Edits to a nanobody against the Tir chaperone CesT

The target was the Tir chaperone protein CesT from Chromobacterium: MHDLTAFHHCAAELLRHLGFDAPQPAAGQEVVSLTVEQRFTLHLGAIDQDSWFMQADLGDALPSPSAALLERALRGNQIAARPWQPVAALDTEGRLGCWLRLPSHGVDLPMLAAALDALIAAAEDLLGQAEAALPR

The starting nanobody, numbered sequentially rather than by an antibody scheme, was: QVQLQESGGGLVQAGGSLRLSCAASGSGLIFLIMGWYRQAPGKQRELVAHSNRDGLSLYADSVKGRFTISRDNAKNTVYLQMNSLKPEDTAVYYCNAKTEDESGRITYYWGQGTQVTVSS

A model of the two together, with the target as the first chain:
């Protein structure tokens, strides 16, 4: 079992930054989740003692992403000069989402907030692309 | 002063649905968090769901997937859609708001509560 103290502290700090009176997670809790406007779910989680992740799960909003959307998502994964670049991906069940890996050390609140903003923006861009591709 | 006006409580059969609403009045305040707590007889008040100004929401584990919080910032109104209700959800549900005034002062406001009773 990895020591989750730093993860729980940073997760609580991020939640307080967002305005919540964040409850302390259960001692073994490895994932904290938020819902964005009933459109998709965000997860912040511990991978191991050195790495955390943030993930947006779009599977409920986009259960059958088009080939055109997937191609655009892949083109968006091209390396860019940005501080945070979420990776768009399909999971093993075919659910579309995007995610970031974060180091567990040296992470401060401004870094967490910026990473979260980039993740939400990437998720919303994927949702907006799907909506703009209206059938005739 | 801020007033929180709740509506939508009542008696419902297990498996049923209810929708709670809470409208906040007041000017000169930022509503940082709006949400719902509940208190069953003989138990401590517990968080059900909160929503911040940017549309991010937290839920108690016991209601995830069954309850949905939503918020209309223009009307300072928060809603709780409660589906797949269980007798364990029987409680008084309180609307709650965390506010910030122009000087940065944080104040919490509570509604009077609305009874939700779920029969088996």
């Amino acid at each position: 079992m990895h020591d989750l103290t730093a993860f729980h502290h940073c997760a609580a700090e991020l939640l307080r930054h967002l305005g919540f009176d964040a409850p302390q997670p259960a001692a073994g809790q490895e994932v904290v989740s938020l819902t964005v406007e009933q459109r998709f779910t965000l997860h912040l989680g511990a991978i191991d003692q050195d790495s955390w992740f943030m993930q947006a799960d779009l599977g409920d909003a986009l259960p059958s992403p088009s080939a055109a959307l997937l191609e655009r998502a892949l083109r968006g994964n091209q390396i860019a000069a940005r501080p945070w670049q979420p990776v768009a991906a399909l999971d093993t069940e075919g659910r579309l989402g995007c995610w970031l890996r974060l180091p567990s050390h040296g992470v401060d609140l401004p870094m967490l907030a910026a990473a979260l903003d980039a993740l939400i923006a990437a998720a919303e861009d994927l949702l907006g692309q799907a909506e703009a591709a209206l059938p005739r | 002063q801020v007033q929180l006006q709740e509506s939508g409580g009542g008696l419902v059969q297990a498996g049923g649905s209810l929708r709670l609403s809470c409208a906040a009045s007041g000017s000169g305040l930022i509503f940082l968090i709006m949400g719902w707590y509940r208190q069953a007889p003989g138990k401590q008040r517990e968080l059900v769901a909160h929503s911040n100004r940017d549309g991010l929401s937290l839920y108690a584990d016991s209601v995830k997937g069954r309850f949905t919080i939503s918020r209309d910032n223009a009307k300072n109104t928060v809603y709780l859609q409660m589906n797949s209700l269980k007798p364990e959800d029987t409680a008084v549900y309180y609307c709650n708001a965390k506010t910030e005034d122009e000087s940065g002062r944080i104040t919490y406001y509570w509604g009077q509560g609305t009874q939700v009773t779920v029969s088996s």

All structures, and every gain, loss or preservation of binding, were computed rather than measured.

The first mutant carried I33L, in the binder's CDR1. Put simply, it was predicted to stick to the target about as before. Leucine rested against target G19 and F20 as isoleucine had, suggesting that either hydrophobic shape could cover this loop. The starting design remained the parent sequence.

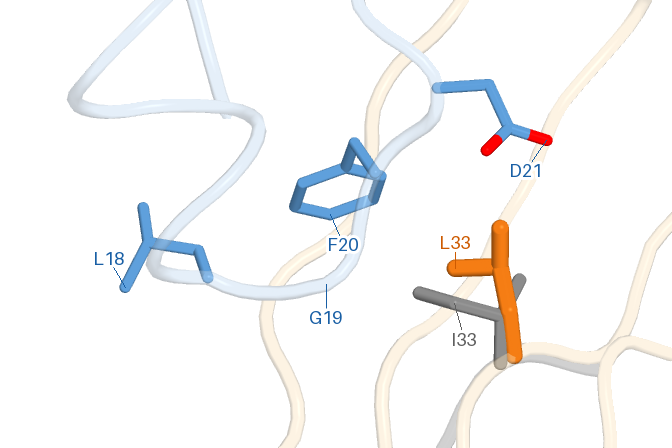
Binder edit I33L beside target L18 to D21, with the old side chain gray, the new one orange and target residues blue. Dashes in these pictures mark polar contacts in a single prediction; the discussion ignores those that don't recur across predictions.

In this model, S51D in CDR2 appeared to leave the binder worse at binding the target. Serine had only grazed target F20, and aspartate made no lasting contact. So small a contact hardly explained the loss, though a charge may have been unwelcome near this hydrophobic patch. The edit was dropped.

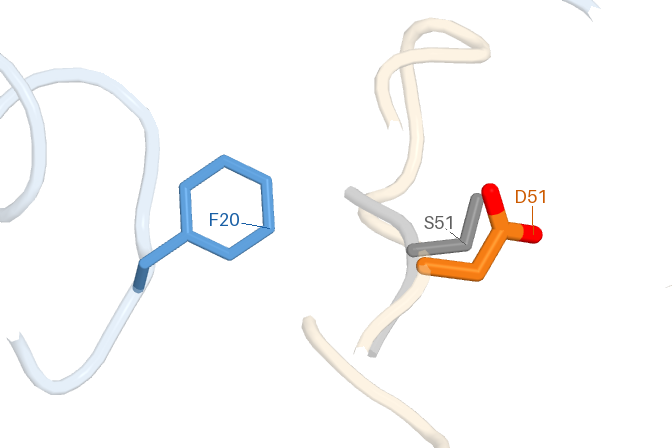
Binder edit S51D beside target F20.

In the I33V/S51E/L56R/S57L mutant, predicted recognition of the target was far poorer. The binder could not be placed reliably, and the edits were discarded. In the parent sequence, L56 of CDR2 had lain against target L18, F20 and V36, an oily surface probably ill suited to arginine, but any of the four edits could have contributed.

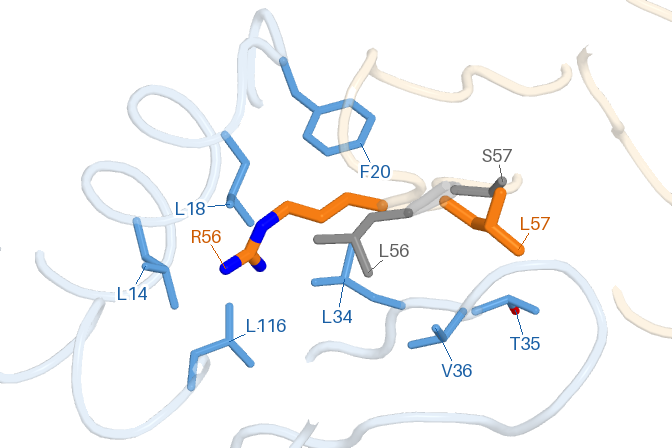
Binder edits L56R/S57L overlaid on the parent pose, near target L18, F20 and L34 to V36.

Were the binder to take on S57A, the expected result would be a loss of binding. Alanine kept the backbone hydrogen bond that the CDR2 serine had made with the backbone of target T35, so the contacts did not explain the decline. The parent sequence kept serine.

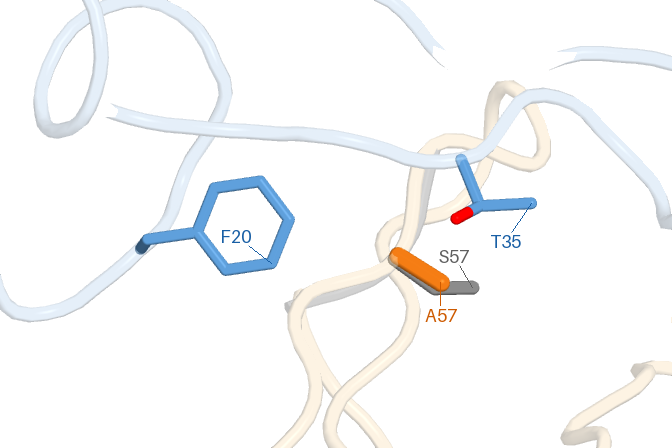
Binder edit S57A beside target F20 and T35.

L56F/Y108F made predicted binding far weaker, and no dependable complex emerged. Phenylalanine may have been too bulky for the place leucine had occupied against target L18, F20 and V36. In CDR3, Y108F removed the hydroxyl available for hydrogen bonding to target D21. The two effects were not separated, and neither edit was kept.

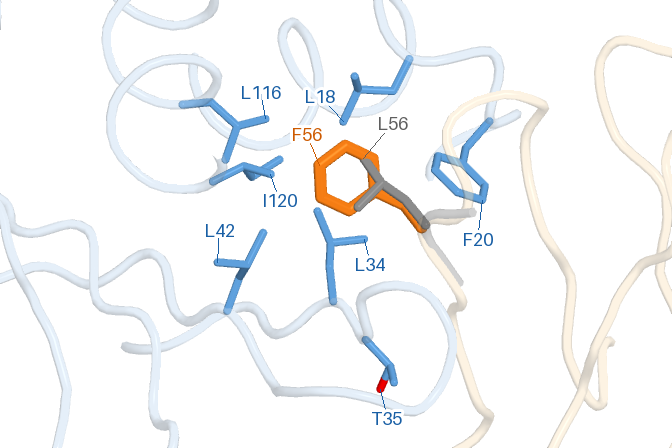
Binder edit L56F overlaid on the parent pose, near target L18, F20, L34 and I120.

Put simply, I33V/D54R/L56I/Y108T was predicted to make the binder stick more tightly. Binder D54 had only brushed target E37, whereas R54 formed a salt bridge with D117 on a target helix. I56 kept contact with target L18 and F20 and met L34 in place of V36, while binder V33 still covered G19 and F20. T108 lost the tyrosine's contacts with target D21, which instead took a hydrogen bond from binder Y37. Reversing a negative charge near acidic target residues plausibly helped, although no edit was isolated. This mutant became the parent sequence.

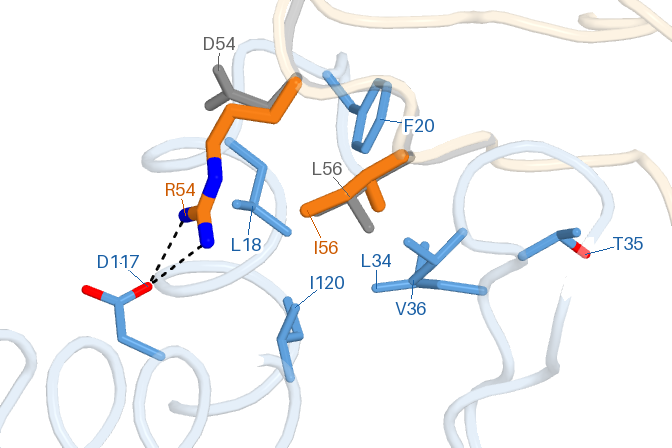
Binder edits D54R/L56I near target L18, F20, L34, V36 and D117.

In this model, L58G appeared to leave the binder worse at binding. The CDR2 leucine had nestled against target F20 and L34, while glycine hardly reached L34. Binder I56 also lost target F20, and binder Y37 lost its bond to D21. Removing the side chain probably left the hydrophobic patch poorly covered, and the edit was dropped.

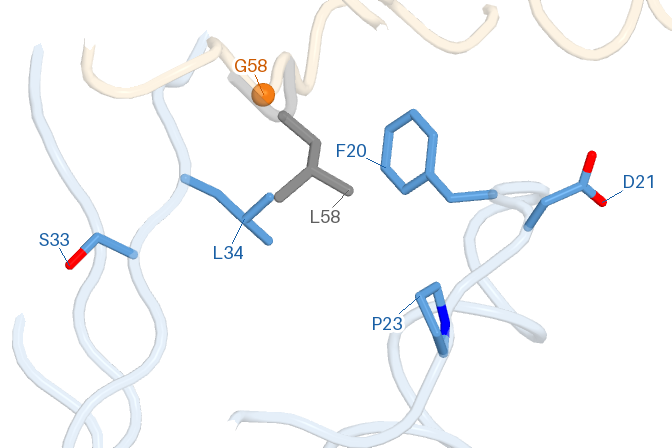
Binder edit L58G near target F20, D21 and L34.

In the H50M/G55K mutant, computed recognition of the target was better. Methionine replaced histidine against target F20, offering the ring a flexible, less polar partner. K55 preserved the backbone pairing with target E37 and added packing against that residue, though the bond from binder Y37 to target D21 disappeared. Either CDR2 edit could have supplied the gain, and both entered the parent sequence.

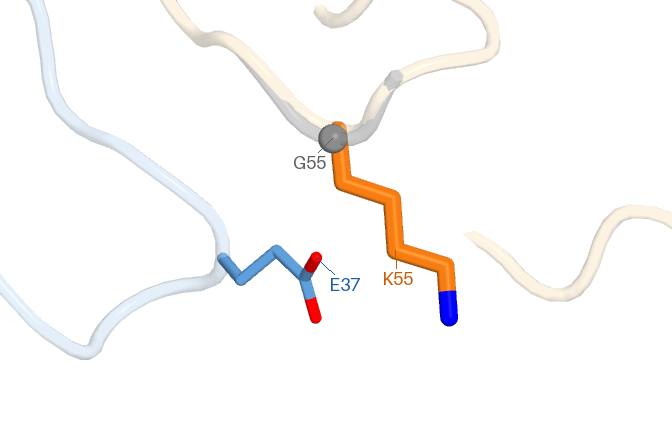
Binder edit G55K beside target E37.

Were the binder to take on M50H/R54N/K55G/L58I, the predicted result would be a large loss of binding. This mutant undid the two edits just adopted, giving up the packing on target E37, and N54 lost the salt bridge to target D117. I58 still touched target F20 and L34. Removing two positive charges near acidic residues was a plausible part of the cost. The parent sequence was unchanged.

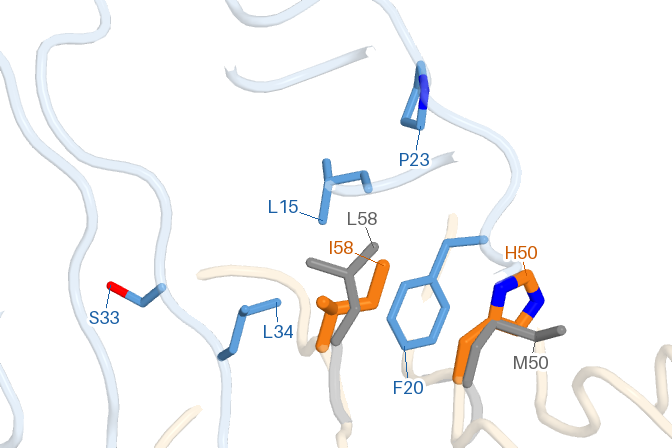
Binder edits M50H/L58I near target L15, F20 and L34.

R54N/I56Q made modelled binding far weaker. The salt bridge to target D117 vanished, and glutamine only skimmed the surface where isoleucine had pressed against target L18 and L34. The backbone of binder I69 also lost its hydrogen bond to target Q38. Charge pairing and hydrophobic packing were lost together, so their shares were unclear. Neither edit was retained.

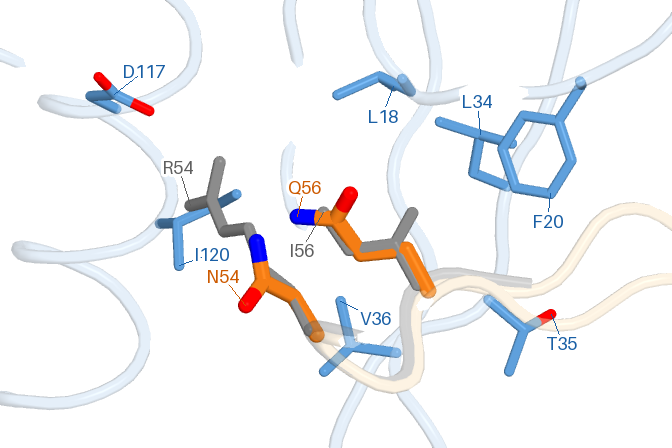
Binder edits R54N/I56Q near target L18, F20, L34, D117 and I120.

Put simply, S57G was predicted to make the binder hold the target more tightly. The backbone bond to target T35 persisted while the binder's framework contacts shifted: T68 and I69 released target Q38, S70 settled against target E37, and the R71 backbone hydrogen bonded to E37. Since alanine had done worse than serine, smaller size alone was an unlikely explanation, and glycine's backbone freedom may have allowed the shift. S57G joined the parent sequence.

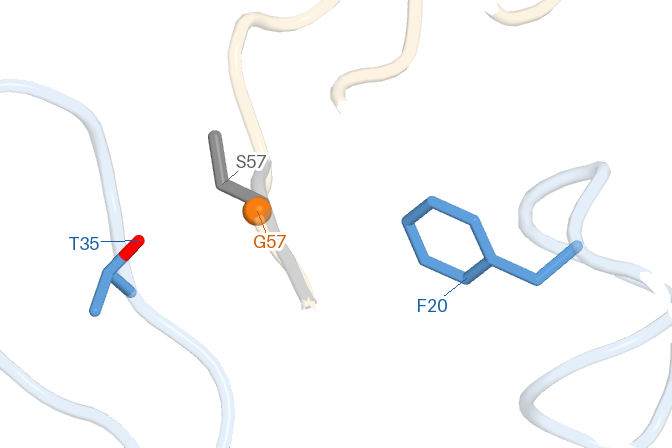
Binder edit S57G beside target F20 and T35.

In this model, N52L appeared to leave the binder far worse at binding, with no trustworthy placement on the target. The CDR2 asparagine had hydrogen bonded to the backbone of target L18 while lying against F20. Leucine, similar in size, had no side-chain group to make that bond, which probably accounted for the loss. N52 stayed.

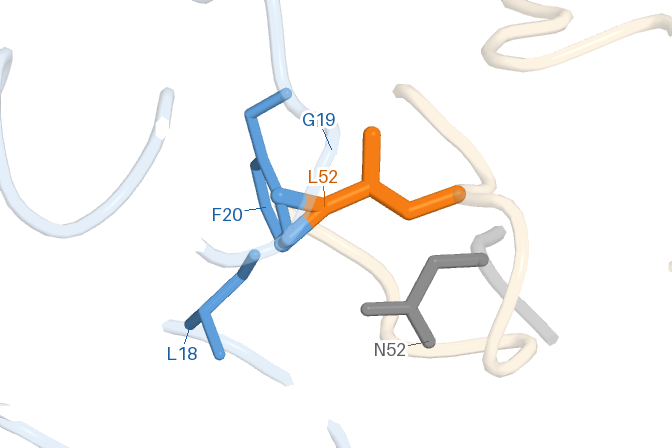
Binder edit N52L beside target L18, G19 and F20.

In the R54D/I56S/G57P/Y59Q mutant, predicted recognition was far poorer, and the binding geometry was uncertain. Aspartate would be expected to repel target D117, and serine offered little to cover target L18 and L34. Proline, rigid and lacking a backbone NH, may have upset the pairing with target T35, against which binder Y59 had also leaned. Any of these CDR2 edits could have been responsible, and none was kept.

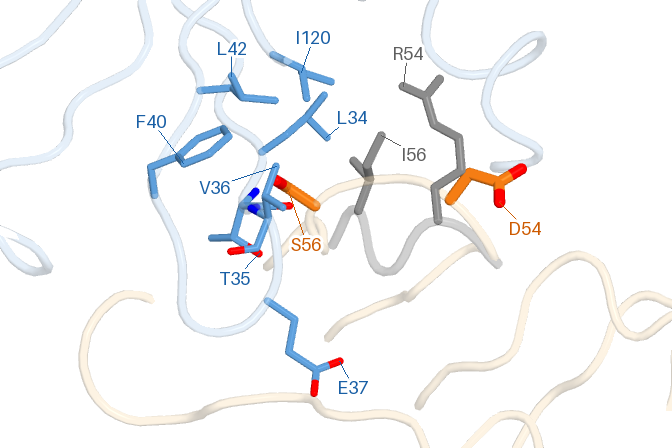
Binder edits R54D/I56S overlaid on the parent pose, near target L34 to E37 and I120.

Were the binder to take on N52Y/Y59K, the expected result would be a large loss of binding. No reliable complex was obtained. The edits replaced the compact amide bonded to target L18 with a large ring, and removed the tyrosine resting on target T35. Given N52L, losing asparagine may have been enough, but neither edit was tested alone. Both were discarded.

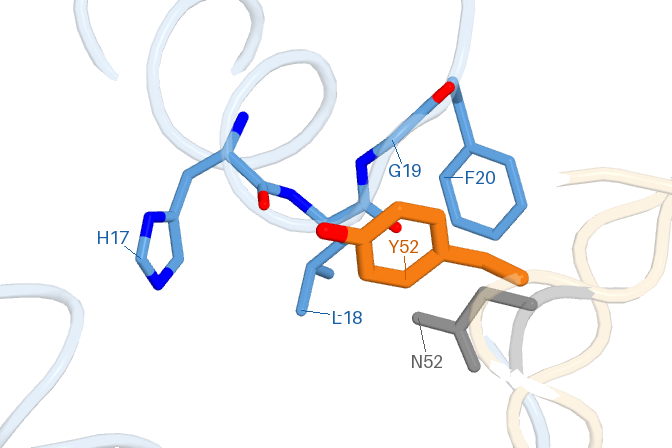
Binder edit N52Y overlaid on the parent pose, near target H17 to F20.

I56K/G57R made predicted binding far weaker, leaving the binder's position in doubt. Lysine put a charge where isoleucine had met target L18 and L34, and arginine replaced the flexible glycine paired with target T35. Either could have disturbed the fit along this target strand, and the parent sequence stood.

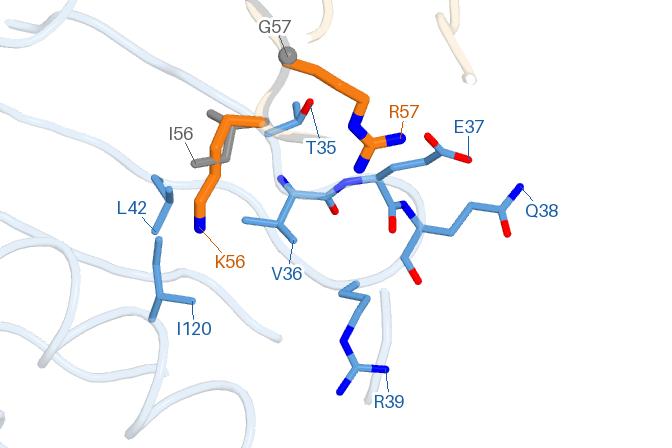
Binder edits I56K/G57R overlaid on the parent pose, near target T35 to R39 and I120.

Put simply, V33A was predicted to leave the binder sticking about as before. Alanine still reached target G19 and F20, although binder K98 lost its hydrogen bond to the G19 backbone. Together with I33L, this suggested that the position tolerated nonpolar side chains of several sizes. The parent sequence kept valine.

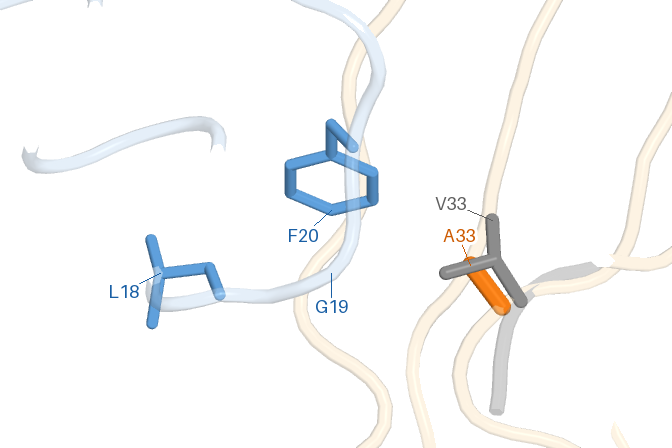
Binder edit V33A beside target L18, G19 and F20.

In this model, K55R/L58V appeared to leave the binder about as good at binding as the parent sequence. Arginine kept the lysine's contacts with target E37 and added a salt bridge to it, while the shorter valine held target F20 but lost L34. A gain and a loss may have cancelled, or both may have mattered little. Neither edit was adopted.

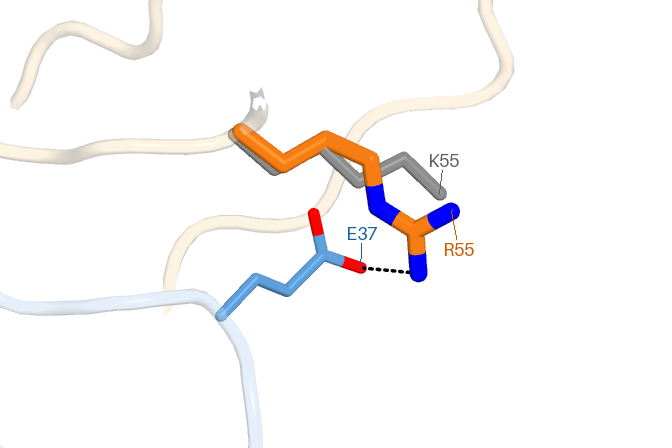
Binder edit K55R beside target E37.

In the V33P/M50A/K55Y/Y59R mutant, computed recognition of the target was poorer. P33, A50 and Y55 kept their predecessors' contacts, but R59 only grazed target T35. Binder S70 and R71 let go of target E37, while binder T68 returned to target Q38 and binder Y37 to target D21. The lost framework contacts or the smaller side chain against target F20 may have contributed, but the edits were not separated. All were dropped.

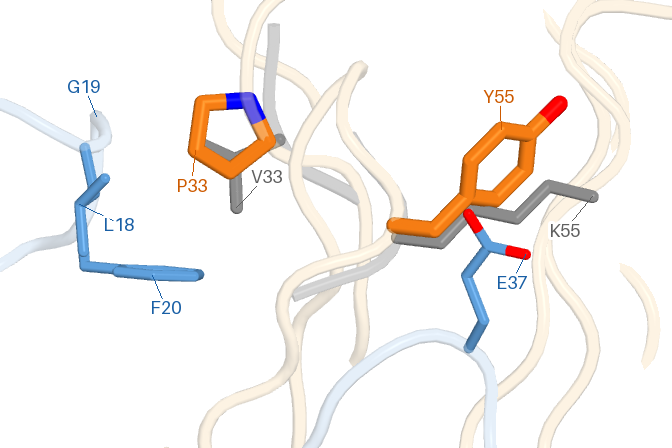
Binder edits V33P/K55Y near target L18, G19, F20 and E37.

The best design overall was the parent sequence established by S57G. It carried I33V/H50M/D54R/G55K/L56I/S57G/Y108T and was predicted to bind far better than the starting nanobody, with a confidently modelled interface.

Its sequence was: QVQLQESGGGLVQAGGSLRLSCAASGSGLIFLVMGWYRQAPGKQRELVAMSNRRKIGLYADSVKGRFTISRDNAKNTVYLQMNSLKPEDTAVYYCNAKTEDESGRITTYWGQGTQVTVSS

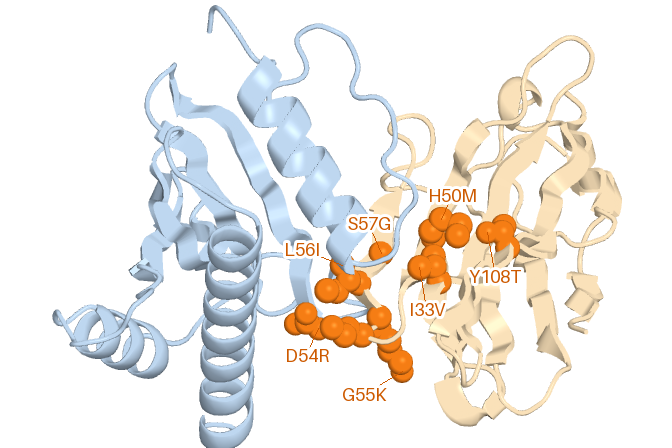
The whole final complex, with the target pale blue, the binder pale orange and side chains that differ from the start as orange spheres.

The predictions favored a binder whose CDR2 ran along the target strand, with binder positions 55 and 57 pairing through the backbone with target E37 and T35, and glycine preferred at 57. They favored aliphatic cover for target L18, F20 and L34, from isoleucine or leucine at 56 and leucine at 58, with methionine at 50 in the best design and a tolerant nonpolar position at 33. Asparagine at 52, bonded to the target L18 backbone, appeared especially important. Positive side chains were favored beside the target's acidic residues, with arginine at 54 facing D117 and lysine or arginine at 55 facing E37, although these were only tested alongside other edits. The best design also kept binder Y59 against target T35 and binder K98 paired with target D21. The predictions argued against replacing N52, putting an acid at 51 or alanine at 57, and stripping the side chain from 58. On the evidence of combined edits only, they also disfavored polar, charged or aromatic residues at 56, large side chains or proline at 57, and giving up the arginine at 54.